Engineer: This site on the putative pre-16S rRNA nuclease from Clostridiales bacterium mixes greasy side chains with acids and bases, so a binder must cover the former without stranding the latter.

The target is: MQYFRKMGIDYGKARMGVAFSDLSCTIASADHIYKTQTEEKDLQYFKSLIAQKSVNLVVFGLPLNADGTVCEMTEVVQSFANKLKDFANVEVAFQDERYTSFEAEEYLKEAGIKWEKRKELLDKVSAQIILQNYLDEHPKQ

The starting minibinder is: MTVEEYFEYLLRKHRNNRGPVIILSIQYDEFKDDPFSEERMREAREQLSKYLDPEELEEFLRLLREEFGR

A model of the two together, with the target as the first chain:
């Protein structure tokens, strides 16, 4: 009876890409870019959005060094995700994002989208790919 | 059928091919967020024509115009 969506986030200091799954949790689609503000405002924004979209899981892209080791941004993302988990009473997960921006760029180029527009779209397409990778690896979540 | 329902149908049809899913998502989002224009319609047609059947493309564009245009 109750249906839930998954949310994908490409976390950034200035901007965050946001994607949602369909109600069957099989297809991810880019939704928007959120301009990062203060941590308090960001948490409140996502708590409201999580409720509005009936989200039960938020998948964060996990930034890592190319060799897979953690970096400063890894800790920043994990800290935010854990705060959101408690603040919004939602589950969180992490998805390796090391190649997501390259993949997003390649899809945008293939579609004929010009560089200036690709730069504008990259974060939300990355969020879509992050979420889609998670869904593909965790069917029926 | 609403444009949202047809959009979801197209996503399901192409769910195993990330290219069209990504471009469909981008185009639908831009129509929701930006002012309607015929230039946006032409851009959508150009970008989606390599992925969608011509009949589906024209139906999607018709529904976009109906929902967001005049």
């Amino acid at each position: 009876m109750q249906y839930f969506r998954k949310m994908g986030i490409d976390y950034g200091k200035a901007r965050m890409g946001v994607a949602f799954s369909d109600l069957s949790c099989t297809i991810a689609s880019a939704d928007h870019i959120y301009k990062t503000q203060t941590e308090e405002k960001d948490l409140q924004y996502f708590k409201s959005l999580i409720a509005q979209k009936s989200v039960n899981l938020v998948v964060f892209g996990l930034p890592l060094n190319a060799d897979g080791t953690v970096c400063e941004m890894t800790e920043v993302v994990q800290s935010f995700a854990n705060k959101l988990k408690d603040f919004a009473n939602v589950e969180v997960a992490f998805q390796d994002e090391r190649y997501t921006s390259f993949e997003a760029e390649e899809y945008l180029k293939e579609a004929g989208i010009k560089w200036e527009k690709r730069k504008e779209l990259l974060d939300k397409v990355s969020a879509q790919i992050i979420l889609q990778n998670y869904l593909d690896e965790h069917p029926k979540q | 059928m609403t444009v949202e329902e047809y959009f979801e149908y197209l996503l399901r049809k192409h769910r195993n091919n990330r290219g069209p899913v990504i471009i469909l998502s981008i185009q639908y989002d831009e129509f929701k967020d930006d002012p309607f224009s015929e230039e946006r319609m032409r851009e959508a047609r150009e970008q989606l024509s390599k992925y969608l059947d011509p009949e589906e493309l024209e139906e999607f564009l018709r529904l976009l115009r109906e929902e967001f245009g005049r």

Analyst: Every structure and outcome here is a computed prediction, untested by experiment. Changes are always in the binder, and contact partners always in the target.

Engineer: Binder R18 forms salt bridges with target E103 and D136, hydrogen-bonds to N133 and lies against Y107 and Q132; binder S25 touches target S29. What about R to I at position 18 with S to T at position 25?

Analyst: That is predicted to impair binding. T25 keeps its contact, and I18 meets target Y107, I129 and Q132, but probably cannot compensate for arginine's lost polar bonds.

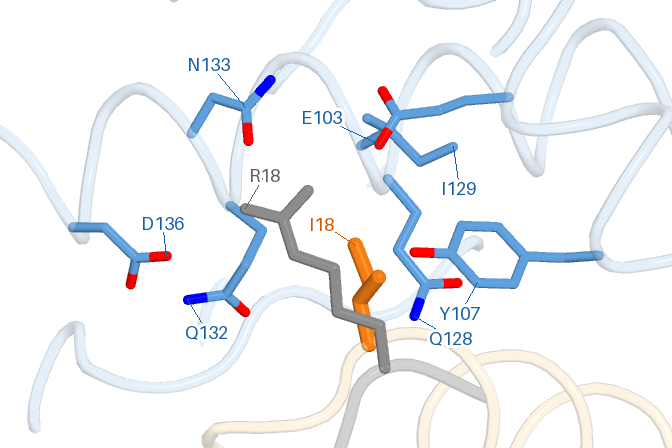
R to I at position 18 near target Y107 and D136, with the old side chain gray, the new orange and target residues blue. Dashes in these pictures mark polar contacts in a single prediction; the text follows the consensus of the predictions, so the two can differ.

Engineer: And R to V at position 15 with V to E at position 21? Loop residue R15 rests on target I27, while V21 grazes I27, A28 and Q128.

Analyst: This variant is predicted to impair binding greatly. V15 still touches I27, and E21 reaches target Q132. An acid beside a partly greasy surface may be costly.

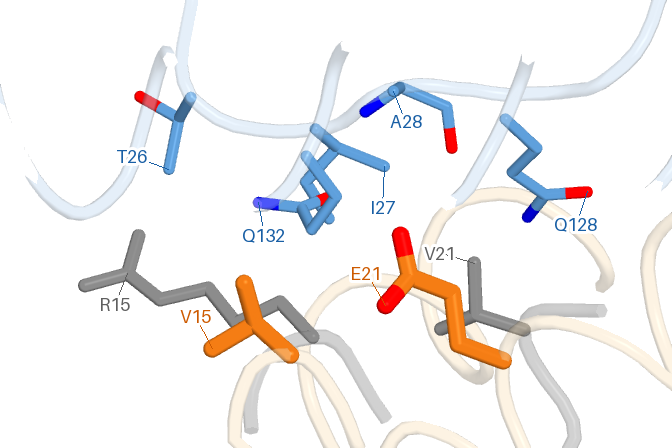
V to E at position 21 and R to V at position 15, near target I27 and Q132.

Engineer: Take G to Q at position 19 and D to Y at position 33, both in helix 2. G19 only brushes target Y107, and D33 has no lasting partner.

Analyst: Together they are predicted to improve binding, and both enter the working design. Q19 hydrogen-bonds to the backbone of target Y107 and lies against Y107 and E110. Y33 hydrogen-bonds to target D31 and covers D31 and H32. Both ends of the helix seem better anchored, though neither change can be credited alone.

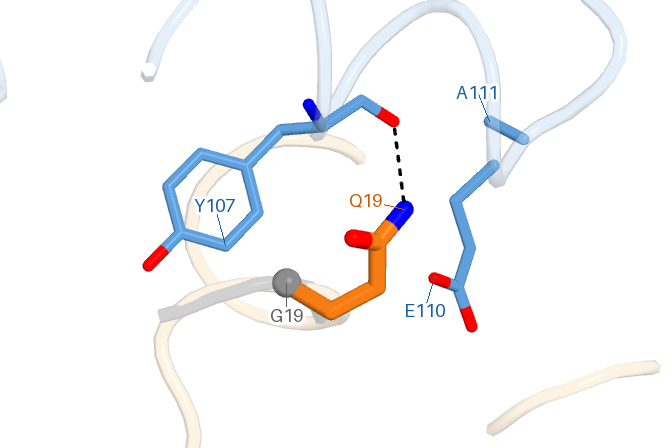
G to Q at position 19, near target Y107 and E110.

Engineer: What of I to A at position 22 with Y to A at position 33? I22 sits against target Y107, V125 and I129, and Y33 against D31 and H32.

Analyst: The pair is predicted to impair binding severely. A22 hardly reaches the target and A33 loses contact, so alanine is probably too short.

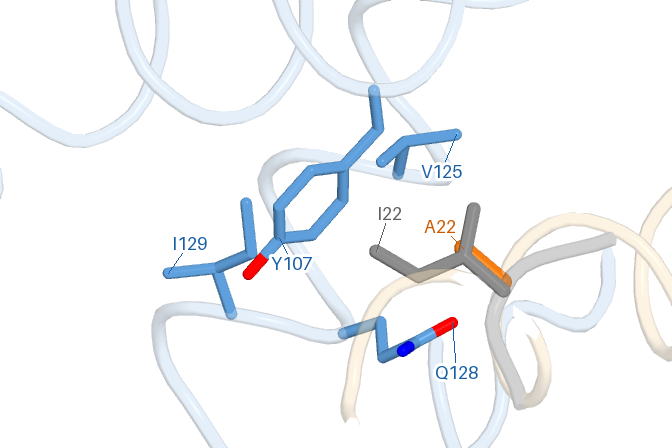
I to A at position 22, near target Y107, V125 and I129.

Engineer: Consider E to R at position 4 with R to Y at position 18. E4 skims target R5; R18 now engages Y107, Q132, N133 and D136.

Analyst: They are predicted to impair binding greatly. Y18 retains only Y107, and binder R4 sits near target R5. Lost polar bonds and charge repulsion could both contribute.

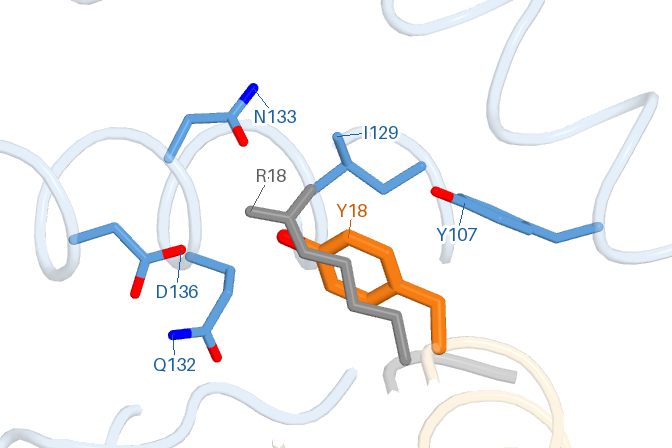
R to Y at position 18, near target Y107, N133 and D136.

Engineer: How about L to V at position 11 with I to S at position 22? L11 leans on target I27, and I22 on the patch around V125.

Analyst: This is predicted to impair binding sharply. No reliable bound arrangement emerges, so blaming lost hydrophobic bulk is only an inference.

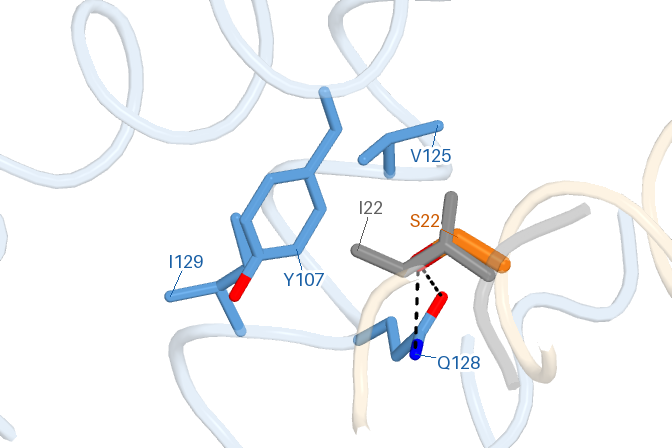
I to S at position 22, near target Y107 and V125.

Engineer: At those same contacts, what about L to Y at position 11 with I to W at position 22?

Analyst: These too are predicted to impair binding greatly, leaving the binder's placement uncertain. The rings may crowd sites that suit medium-sized aliphatic side chains.

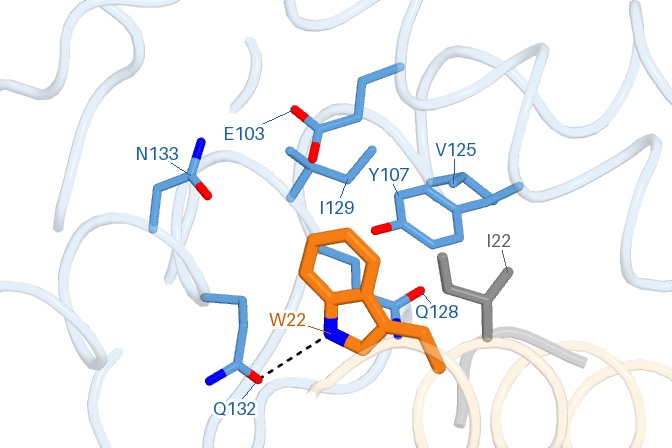
I to W at position 22, near target Y107, V125 and I129.

Engineer: Suppose E to R at position 4 accompanies Q to R at position 19. E4 grazes target R5, and Q19 holds Y107 and E110.

Analyst: That is predicted to impair binding heavily. R4 has no steady partner. R19 gains a salt bridge to target E110 but drops the backbone hydrogen bond, while binder R18 loses Y107, Q132 and D136. The new pairing may come at its neighbor's expense.

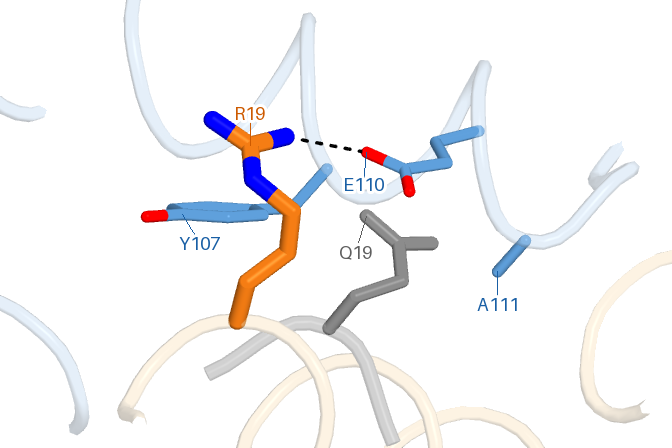
Q to R at position 19, near target Y107 and E110.

Engineer: Binder E30 pairs with target K117, and K50 hydrogen-bonds to the backbone of A111. What follows from E to Q at position 30 with K to F at position 50?

Analyst: The variant is predicted to impair binding greatly. Q30 touches target I113 instead, and F50 has no stable contact. Losing these polar links may shift helix 2, whose contacts also change at positions 18 and 19.

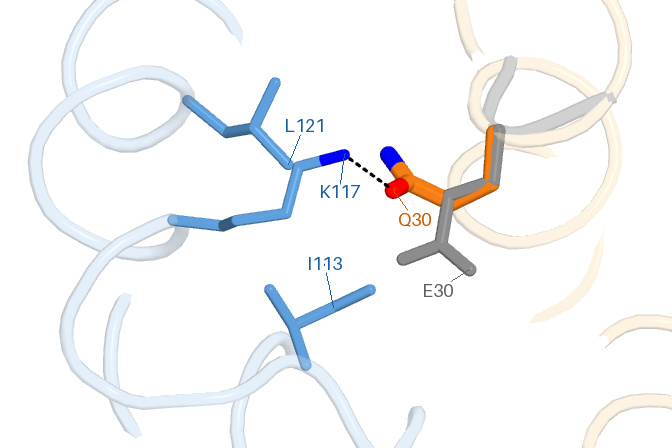
E to Q at position 30, near target I113 and K117, with the old binder laid onto the new pose.

Engineer: And R to H at position 18 with Y to L at position 33? R18 bonds to target N133 and D136, and Y33 to D31.

Analyst: They are predicted to impair binding severely, with no dependable placement to inspect. Plausibly, histidine lacks the reach and charge, and leucine the hydroxyl, for those bonds.

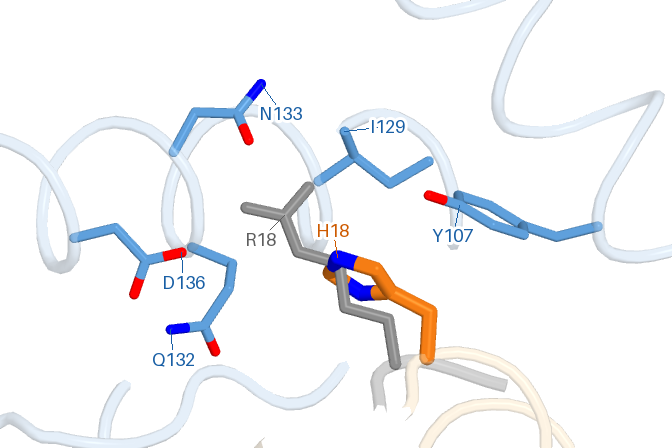
R to H at position 18, near target N133 and D136.

Engineer: What about Q to G at position 19 with Y to N at position 33? Q19 contacts target Y107 and E110; Y33 contacts D31 and H32.

Analyst: This is predicted to impair binding. G19 merely brushes Y107 and N33 finds no lasting partner, suggesting that reach matters at one or both positions.

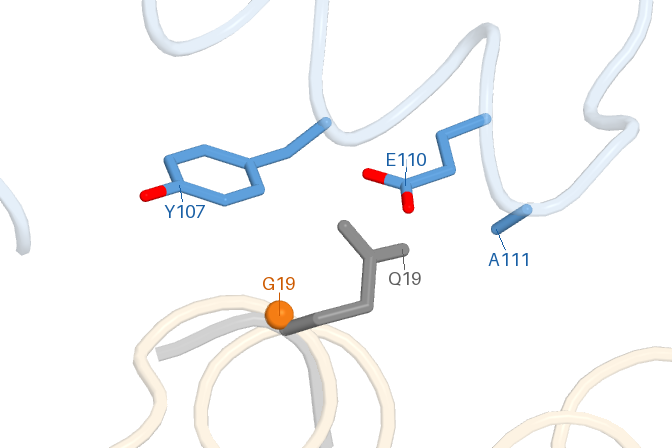
Q to G at position 19, near target Y107 and E110.

Engineer: Take R to K at position 18 with E to Y at position 30, whose salt bridges go to target D136 and K117, respectively.

Analyst: The combination is predicted to impair binding greatly. K18 keeps target Q132 and N133 but loses Y107 and D136; Y30 lies against I113 and K117 without a charge pair. Positive charge alone apparently does not reproduce arginine's contacts.

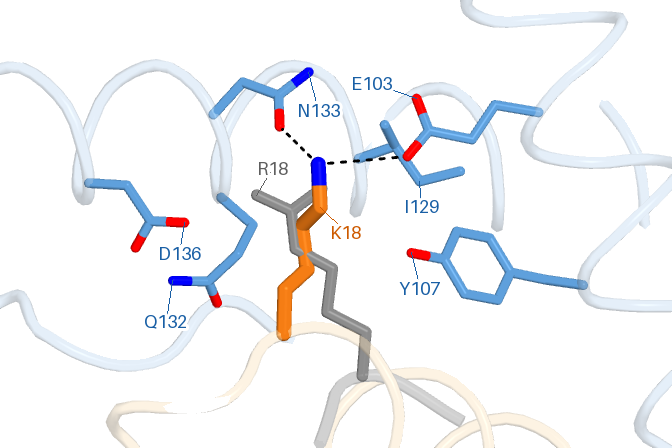
R to K at position 18, near target Q132, N133 and D136.

Engineer: How does R to E at position 12 fare with Y to H at position 33? R12 skims target D22 and I27, while Y33 covers D31 and H32.

Analyst: It is predicted to impair binding strongly. E12 touches I27 but approaches the acidic D22, and H33 scarcely reaches D31. Repulsion and lost packing are both plausible causes.

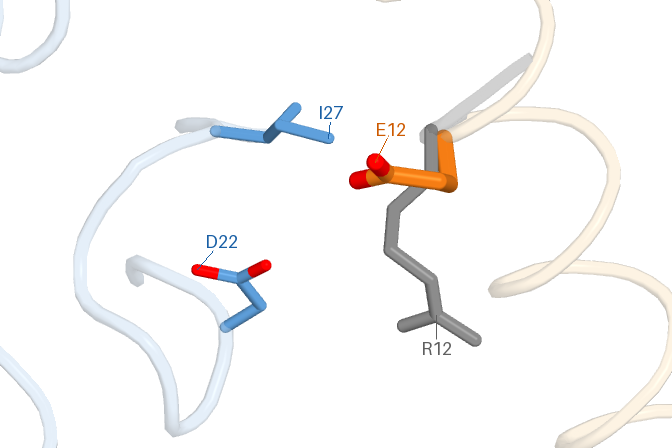
R to E at position 12, near target D22 and I27.

Engineer: Binder S25 touches target S29, and binder D29 pairs with K124 while pressing against the like-charged D31. What about S to L at position 25 with D to K at position 29?

Analyst: Those are predicted to impair binding greatly, and no trustworthy complex results. Leucine might crowd the target's strand, or lysine might repel target K124.

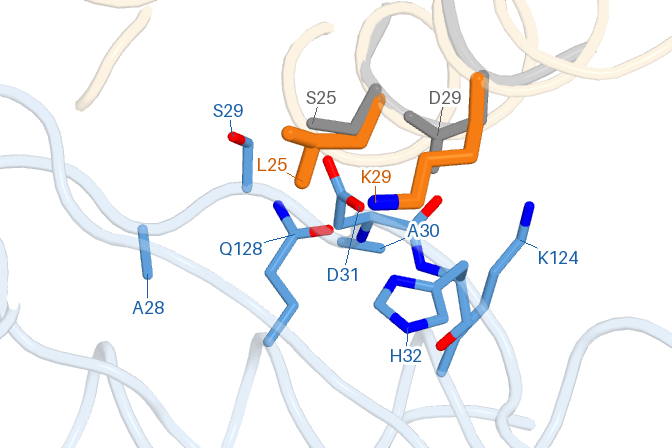
D to K at position 29 and S to L at position 25, near target S29, D31 and K124, with the variant laid onto the earlier design's pose.

Engineer: And R to M at position 18 with D to P at position 29? R18 bonds to target N133 and D136, and D29 to K124.

Analyst: This variant is predicted to impair binding severely. M18 keeps only target Y107, P29 has no steady contact, and binder Y33 loses its hydrogen bond. Proline may distort the helix, compounding the loss of arginine.

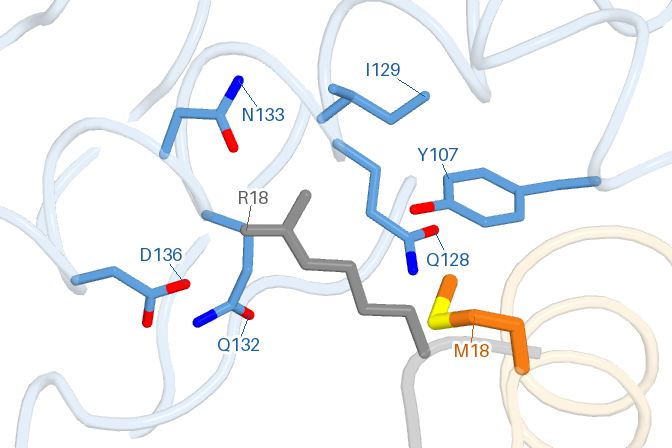
R to M at position 18, near target Y107 and D136.

Engineer: Consider E to D at position 8 with Q to M at position 19. E8 pairs with target R5, and Q19 bonds to the backbone of Y107.

Analyst: They are predicted to impair binding greatly. D8 loses R5, probably by being shorter. M19 still touches target Y107 and E110, but its side chain cannot donate a hydrogen bond.

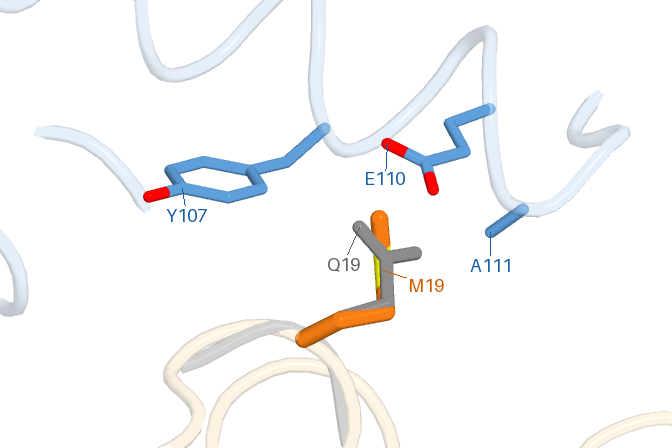
Q to M at position 19, near target Y107 and E110.

Engineer: What of D to S at position 29 with S to A at position 49? D29 contacts target D31 and K124; S49, in helix 3, has no steady partner.

Analyst: These are predicted to improve binding, and both join the working design. Binder S29 touches target D31 and hydrogen-bonds to its backbone and to K124, while A49 stays off the interface. Relief of acid repulsion is the likely reason, although the changes are not separated.

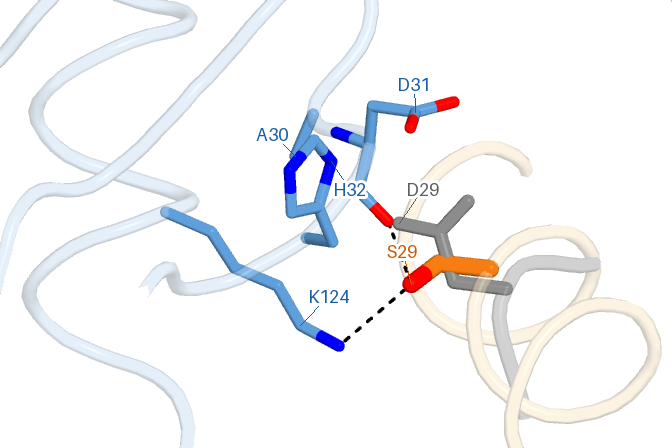
D to S at position 29, near target D31 and K124.

Engineer: How about R to A at position 40 with E to D at position 43? Neither helix 3 residue steadily touches the target.

Analyst: Binding is predicted to stay about the same, so the working design stands. Neither replacement engages the target, which probably explains it.

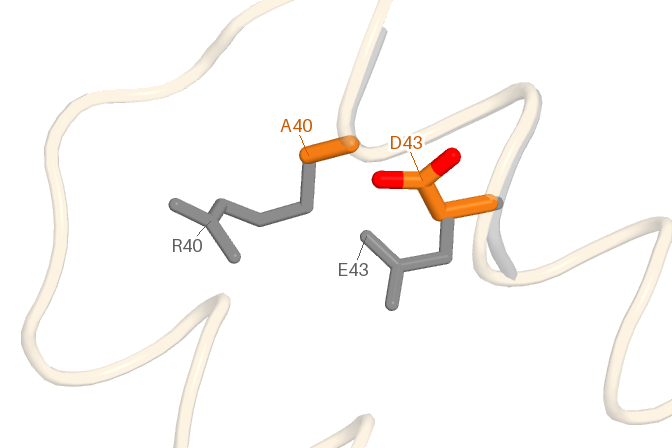
R to A at position 40 and E to D at position 43, with no target residue close enough to draw.

Engineer: And E to R at position 46 with L to M at position 64, in helices 3 and 4? Both also lack lasting target contacts.

Analyst: Predicted binding is essentially unchanged, and neither change is kept. R46 and M64 remain off the interface, and contact shifts elsewhere seem to have little net effect.

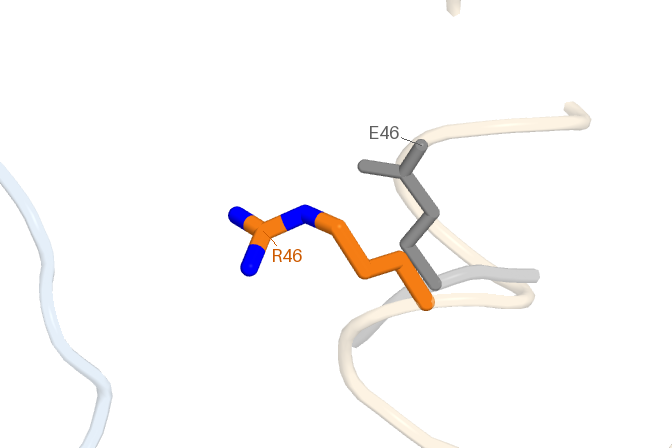
E to R at position 46, with no target residue close enough to draw.

Engineer: Which design comes out best?

Analyst: The one carrying Q19, S29, Y33 and A49, which together are predicted to improve binding greatly over the start, with a confidently modelled interface: MTVEEYFEYLLRKHRNNRQPVIILSIQYSEFKYDPFSEERMREAREQLAKYLDPEELEEFLRLLREEFGR

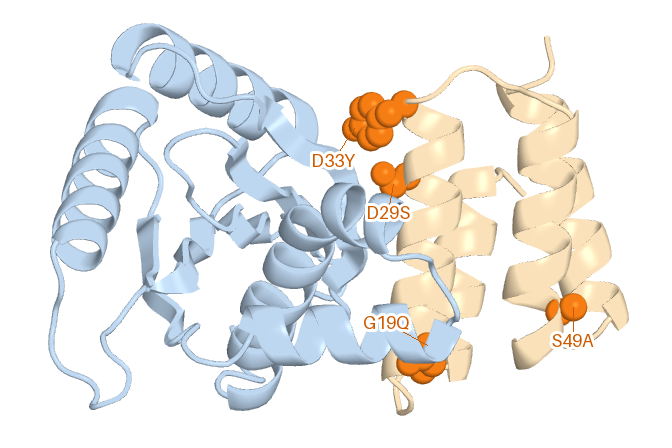
The final complex, with the target pale blue, the binder pale orange and side chains that differ from the start as orange spheres.

Engineer: So what does this target want from a binder?

Analyst: Paired changes leave individual roles inferred, but the predictions favor an interface carried by helix 2. Binder I22, I23 and I26 supply aliphatic packing against target Y107, A111, L121 and V125. Around them, the favored residues are arginine at 18 for target N133 and D136, glutamine at 19 for the Y107 backbone, small neutral serine at 29 between D31 and K124, glutamate at 30 for K117, and tyrosine at 33 for D31 and H32. Binder L11 adds packing against target I27, E8 pairs with R5, and K50 bonds to the A111 backbone. The predictions disfavor replacing binder R18, tiny or bulky residues at 22, enlarging S25, lysine or proline at 29, and like charges facing target R5, D22 or D31.